Side-chain variants of a minibinder against a prophage antirepressor

The target is a prophage antirepressor, or possibly one domain of it. The site is a largely helical surface that combines nonpolar side chains with several charged and polar ones.

Target sequence: MTDEWQKRGAREGRNFEILTAEIAKATFGVTPSQHKKLKGLKRQNLRDHMDDFELIFSMLGERSTTEIHRLEKSDGVSKLKGDAKRGGKVAGIARKQLEKEIGRSVVSKQNFLEKKINKRLK

Starting minibinder, 69 residues: MTRRERIEAEIARAASQSPYGVVVTLRHEGRTYRLRAGPEFSNAVLFLLVETLRDAGIEVEISPESANQ

Here is the predicted structure of the unmutated complex.
Amino acid sequence: MTDEWQKRGAREGRNFEILTAEIAKATFGVTPSQHKKLKGLKRQNLRDHMDDFELIFSMLGERSTTEIHRLEKSDGVSKLKGDAKRGGKVAGIARKQLEKEIGRSVVSKQNFLEKKINKRLK
Amino acid sequence: MTRRERIEAEIARAASQSPYGVVVTLRHEGRTYRLRAGPEFSNAVLFLLVETLRDAGIEVEISPESANQ
């Protein structure tokens, strides 16, 4: 994603964070920071702690956004933000349909940390 | 014919066989899930969904939707 955004005029890391948050919020209904908080993560990489469906919808949101960028030949951060919102919405619609089928949220509190300090750690 | 064109043809074929839309059936960890793509799902959206699922190694079938309940 960042290479695509750099080519289209979004070179600063703040812009990458904004665009990433737009996709994630539209895809999952929460920002990356909120998503990490739900999983009890601090400095850990969110993607390493996503389950299969979280990863699938993250990829779908990113791919949908990339497709919009290419179809509309998007340039400039303002246009890229609009595309990110639209691309994430594609993934969000699909996510909500899966949530109906499985009877639970795709966004989960699951993580892969070793949080249980067993007994005598010393 | 590219992989994109093949998926698009699968979707178009299923969509032409039903006025109600398309069903995307996926199998994951021994379970089957049916995502009903009603009229609000464009063929472009269906393509991205199917492509993403198959790239993730998930078995995916595209079929016409029967009359809704």
């Amino acid at each position: 994603m960042t290479d695509e955004w750099q080519k289209r005029g979004a070179r600063e890391g703040r812009n990458f964070e904004i665009l990433t948050a737009e996709i994630a919020k539209a895809t999952f209904g929460v920002t990356p920071s909120q998503h990490k908080k739900l999983k009890g993560l601090k400095r850990q990489n969110l993607r390493d702690h996503m389950d299969d469906f979280e990863l699938i919808f993250s990829m779908l949101g990113e791919r949908s956004t990339t497709e919009i960028h290419r179809l509309e030949k998007s340039d400039g951060v303002s246009k890229l933000k609009g595309d990110a919102k639209r691309g994430g919405k594609v993934a969000g619609i699909a996510r909500k349909q899966l949530e109906k089928e499985i009877g639970r949220s795709v966004v989960s509190k699951q993580n892969f940390l070793e949080k249980k300090i067993n007994k005598r750690l010393k | 014919m590219t992989r994109r064109e093949r998926i698009e043809a699968e979707i178009a074929r299923a969509a032409s066989q039903s006025p109600y839309g398309v069903v995307v059936t996926l199998r994951h960890e021994g379970r089957t899930y049916r995502l009903r793509a009603g009229p609000e799902f464009s063929n472009a959206v269906l393509f991205l969904l199917v492509e993403t699922l198959r790239d993730a190694g998930i078995e995916v079938e595209i079929s016409p939707e029967s009359a809704n309940q």

All structures and outcomes here are computed predictions rather than measurements, and real binding may differ.

One stretch of the site runs from target D52 to E67, and another from V90 to I102. The binder's second helix lies against target I56, M59, L60, R63, S64 and V90, while its strands meet D52, F53, Q97, L98 and I102. Each trial makes one mutation in the binder and is compared with the reference, the best design so far, beginning with the starting sequence.

The first trial, E29->K, changes a loop glutamate that sits near the like charge of target D52. The variant scores above the reference and is carried forward. K29 forms a salt bridge with D52, and another appears between binder E51 and target R63. Turning a repulsion into an attraction is the likely benefit.

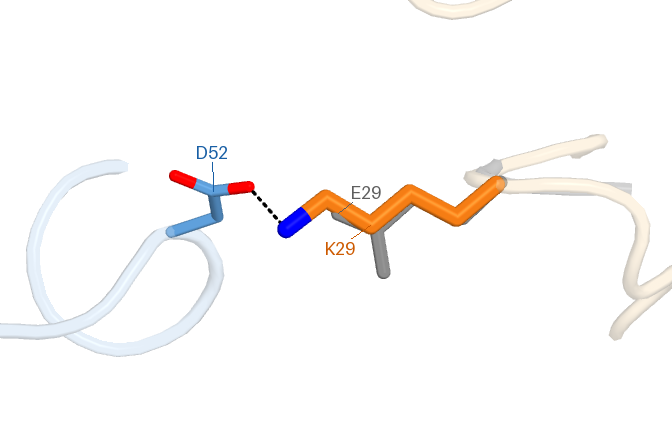
E29->K beside target D52, with the old side chain in gray, the new one in orange and the target in blue. Throughout, dashed lines are the polar contacts of just the one model drawn; some don't hold up in repeat predictions, and the text doesn't count them.

L53->R replaces a leucine in the second helix that rests against target I56. It scores far below the reference, and the binder has no reliable predicted placement. Arginine probably brings a charge into a nonpolar contact where nothing compensates for it.

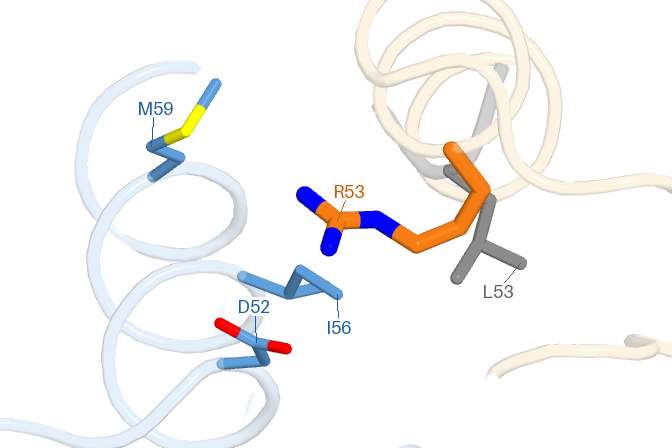
L53->R laid onto the earlier design's pose, with target D52, I56 and M59.

Next door, binder T52 touches target M59 and L60. The mutation T52->V scores below the reference. Valine keeps both contacts and adds target I56, so the contacts do not explain the drop. Since the two side chains are similar in size, the threonine hydroxyl may be useful here.

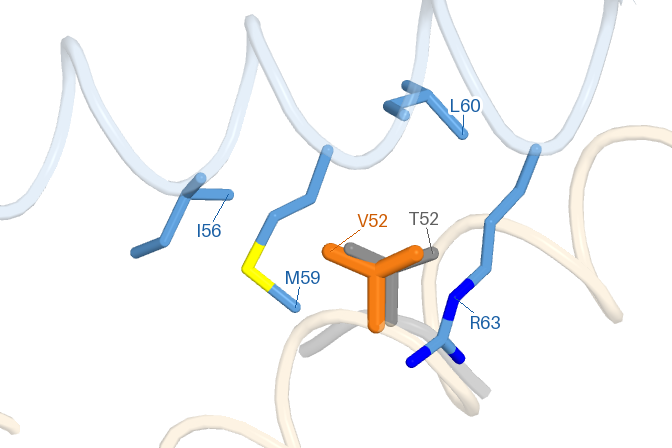
T52->V with target I56, M59, L60 and R63.

F41->Y adds a hydroxyl to a loop phenylalanine lying against target I93, A94 and Q97. The result scores below the reference. Tyrosine retains only I93, which suggests that the longer, more polar ring sits less well on this patch.

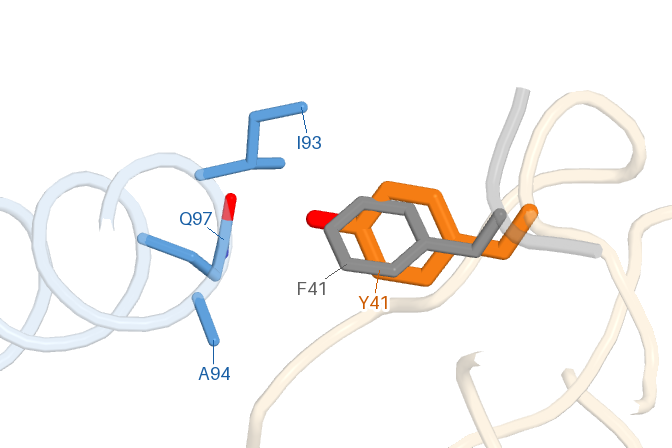
F41->Y with target I93, A94 and Q97.

Y33->F makes the opposite exchange on the second strand, where the tyrosine contacts target F53, L98, E101 and I102. This variant scores far below the reference, and its position on the target is uncertain. The hydroxyl appears to matter, perhaps by suiting the polar surroundings of E101, although no hydrogen bond to the target is seen for it.

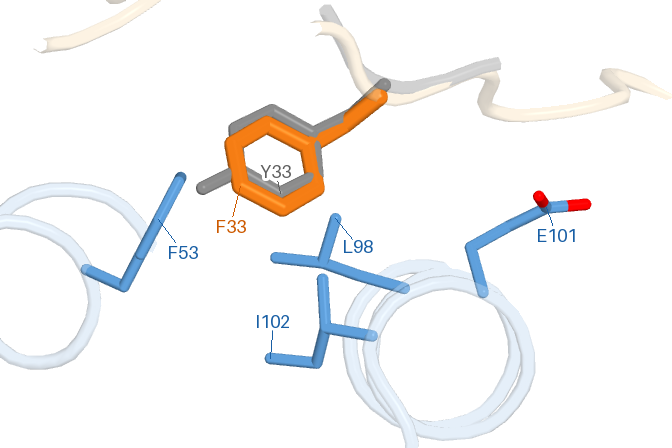
Y33->F among target F53, L98, E101 and I102.

T52->F puts an aromatic ring in place of the helical threonine that meets target M59 and L60. It scores far below the reference, with no dependable model of the complex. The ring is probably too large for the space between the binder and target helices.

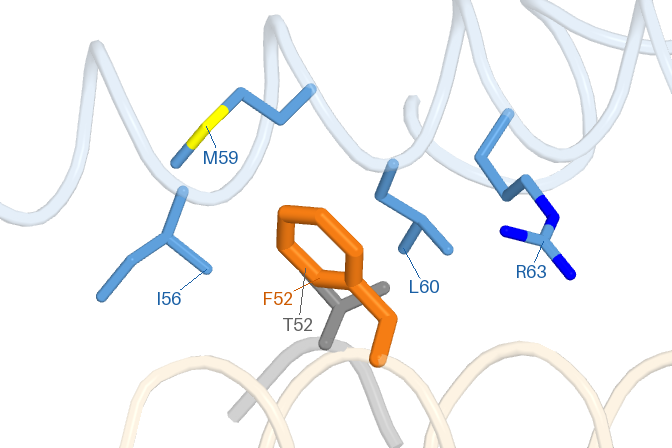
T52->F with target I56, M59, L60 and R63.

T52->Y exchanges the same threonine, still against target M59 and L60, for a ring bearing a hydroxyl. The variant scores far below the reference and cannot be placed with confidence. A hydroxyl evidently does not make up for the bulk, and the substitutions at this position together point to a small, partly polar residue.

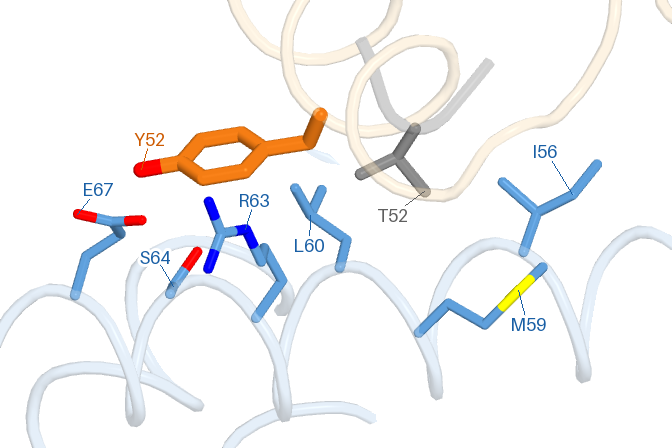
T52->Y with target I56, M59, L60, R63, S64 and E67.

On the second strand, A37->F replaces an alanine that makes no consistent contact with the target. It scores far above the reference and is kept alongside K29. The ring lies against target A94 and Q97, and binder L49 gains contact with A94 as binder F41 loses it. Phenylalanine likely fills room that alanine leaves empty over the small target side chain.

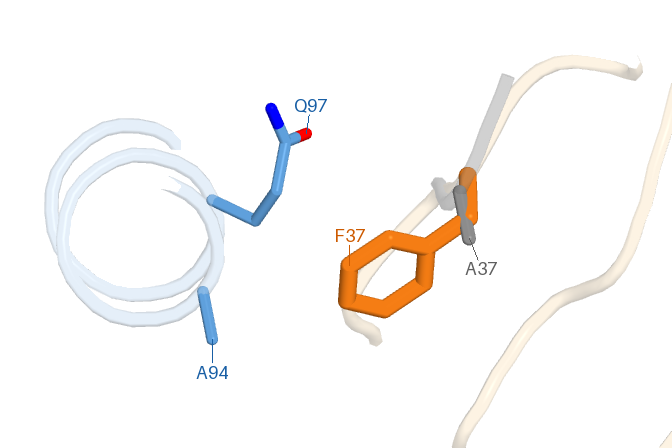
A37->F with target A94 and Q97.

T32->H alters a residue on the same strand that only grazes target E101. The variant scores about level with the reference, so T32 stays. Histidine makes equally marginal contact, suggesting that this side chain adds little to the interface.

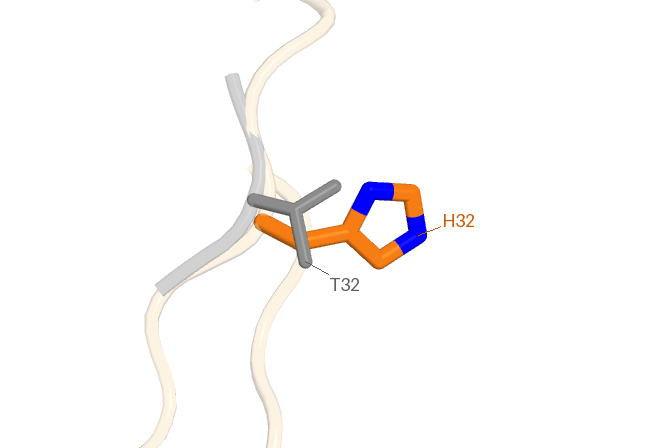
T32->H, with no target residue near enough to draw.

L49->V shortens the leucine in the second helix that now reaches target A94. The outcome is essentially unchanged, and the reference keeps L49. Valine only brushes target L60 and A94, so close contact from this position seems not to be essential.

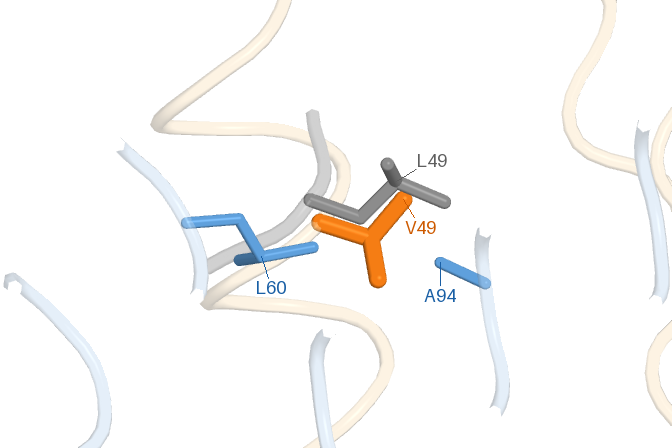
L49->V with target L60 and A94.

L49->A cuts that leucine, with its contact to target A94, back to a methyl group. This scores far below the reference and leaves the binding arrangement unresolved. Given that valine is tolerated, the position may need a minimum of nonpolar bulk, possibly to support the binder's own fold.

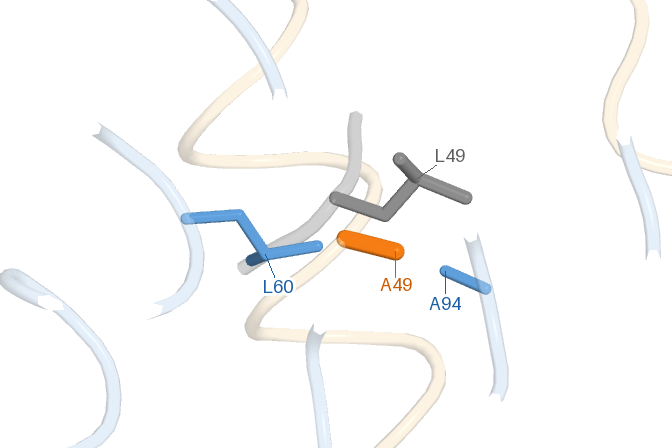
L49->A with target L60 and A94.

F37->Y adds a hydroxyl to the strand ring that covers target A94 and Q97. The variant scores far below the reference. Tyrosine keeps Q97, but both it and binder L49 lose A94, while binder A56 gains contact with target I56. The hydroxyl probably fits poorly in the tight, nonpolar space around A94.

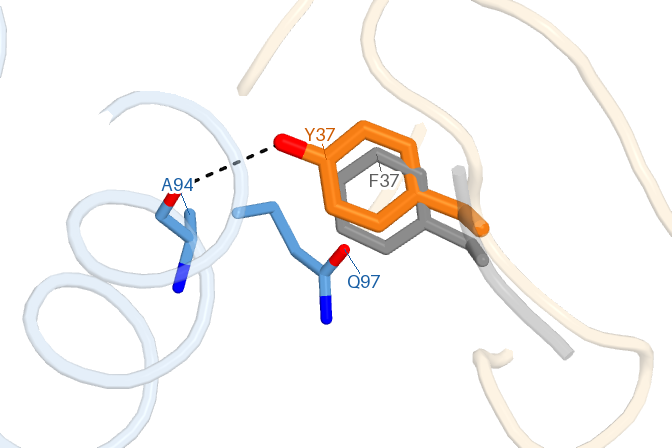
F37->Y with target A94 and Q97.

Toward the end of the second helix, A56->M lengthens an alanine that makes only glancing contact with target I56. It scores below the reference. Methionine reaches target I56 and M59, and binder T52 now meets target R63. These added contacts do not account for the result, though confining a long, flexible side chain may carry a cost.

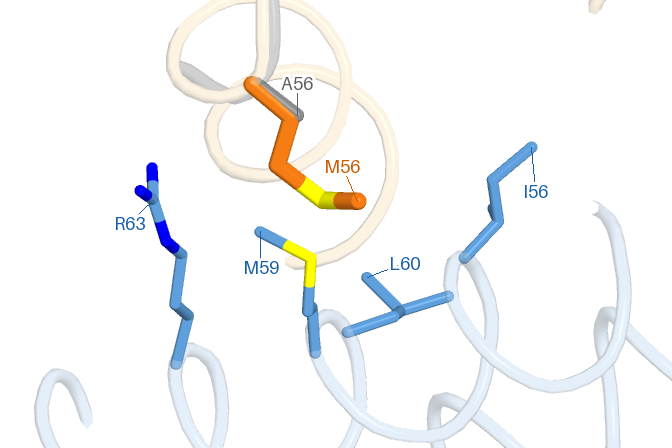
A56->M with target I56, M59, L60 and R63, the old binder laid onto the new pose.

V45->N swaps a valine in the second helix, in contact with target V90, for a polar amide. The variant scores far above the reference and replaces it, carrying K29, F37 and N45. Asparagine still touches V90, and binder F37, F41 and L49 gain contacts with target I93, V90 and L60, respectively. No hydrogen bond from N45 to the target appears, so the gain may come from letting its neighbors settle more closely.

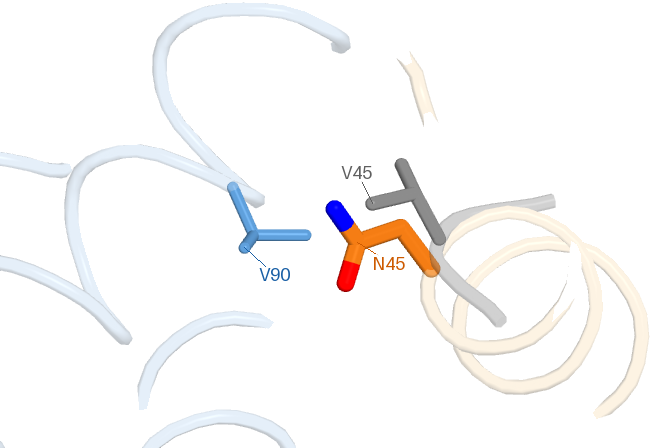
V45->N beside target V90.

I62->L changes a residue on the third strand that has no lasting contact with the target. It scores about the same as the reference and is not adopted. Leucine also stays clear of the target, and the binder presumably accommodates either isomer.

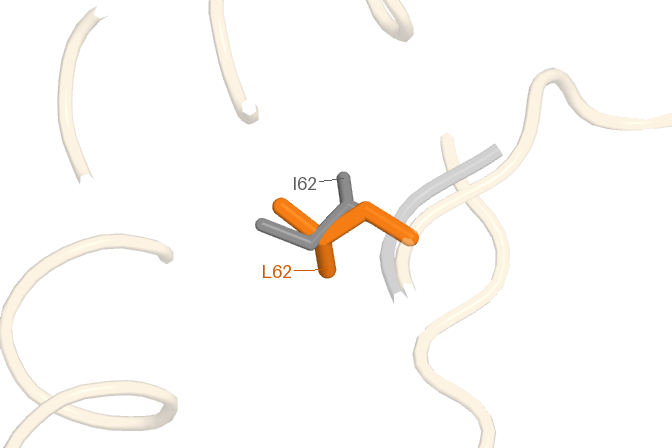
I62->L, with no target residue close enough to show.

On the first strand, L26->Y replaces a leucine that leans on target F53. The mutation scores far below the reference, and the prediction gives no trustworthy complex. A rigid ring with a polar tip may crowd F53 or disturb the binder's own packing.

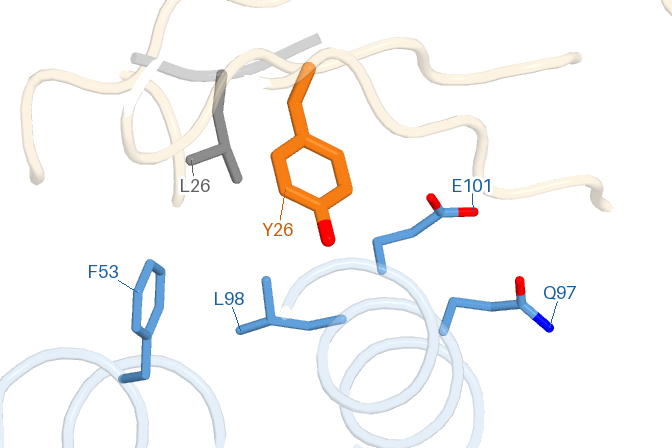
L26->Y with target F53, Q97, L98 and E101.

L35->Y makes the same substitution on the second strand, where the leucine sits against target Q97 and L98. It scores far below the reference, with the binder's placement in doubt. The strand probably runs too close to the target helix here to admit tyrosine.

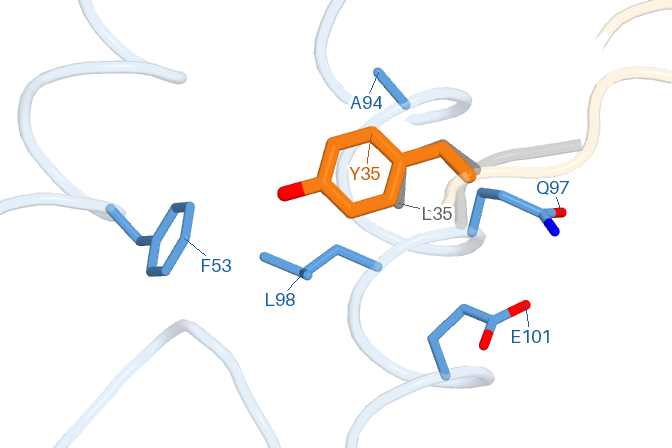
L35->Y with target F53, A94, Q97, L98 and E101.

The best design of the series combines E29->K, A37->F and V45->N. It scores far above the starting design, and its interface is predicted with confidence.

Final sequence: MTRRERIEAEIARAASQSPYGVVVTLRHKGRTYRLRFGPEFSNANLFLLVETLRDAGIEVEISPESANQ

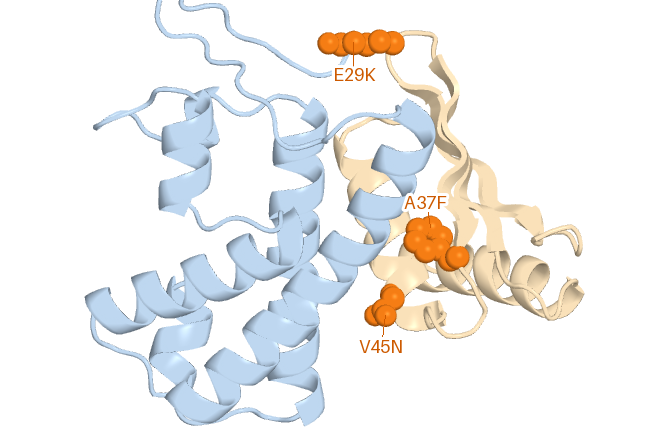
The whole final complex, with the target in pale blue, the binder in pale orange and the side chains that differ from the start as orange spheres.

Against this target, the predictions favor closely fitted nonpolar side chains with complementary charges around them. Binder F37 and F41 cover the patch formed by target V90, I93, A94 and Q97, and phenylalanine is preferred to tyrosine at both positions. At binder position 33, against target F53, L98, E101 and I102, the preference is reversed. Leucine suits binder positions 26, 35 and 53, position 49 takes leucine or valine, and asparagine is favored over valine at 45. Small residues, T52 and A56, suit the part of the binder helix facing target I56.

Among the charges, lysine is favored over glutamate at binder position 29, opposite target D52. The modelled interface also has salt bridges from binder R4 to target E67 and from binder E51 and D55 to target R63, plus hydrogen bonds from binder H28 to target D52 and from the backbone of binder R34 to target E101, though no trial tests these. The predictions argue against a negative charge beside target D52, arginine at binder position 53, valine or aromatic rings at 52, alanine at 49, methionine at 56, tyrosine at 26, 35, 37 or 41, and removal of the hydroxyl at 33.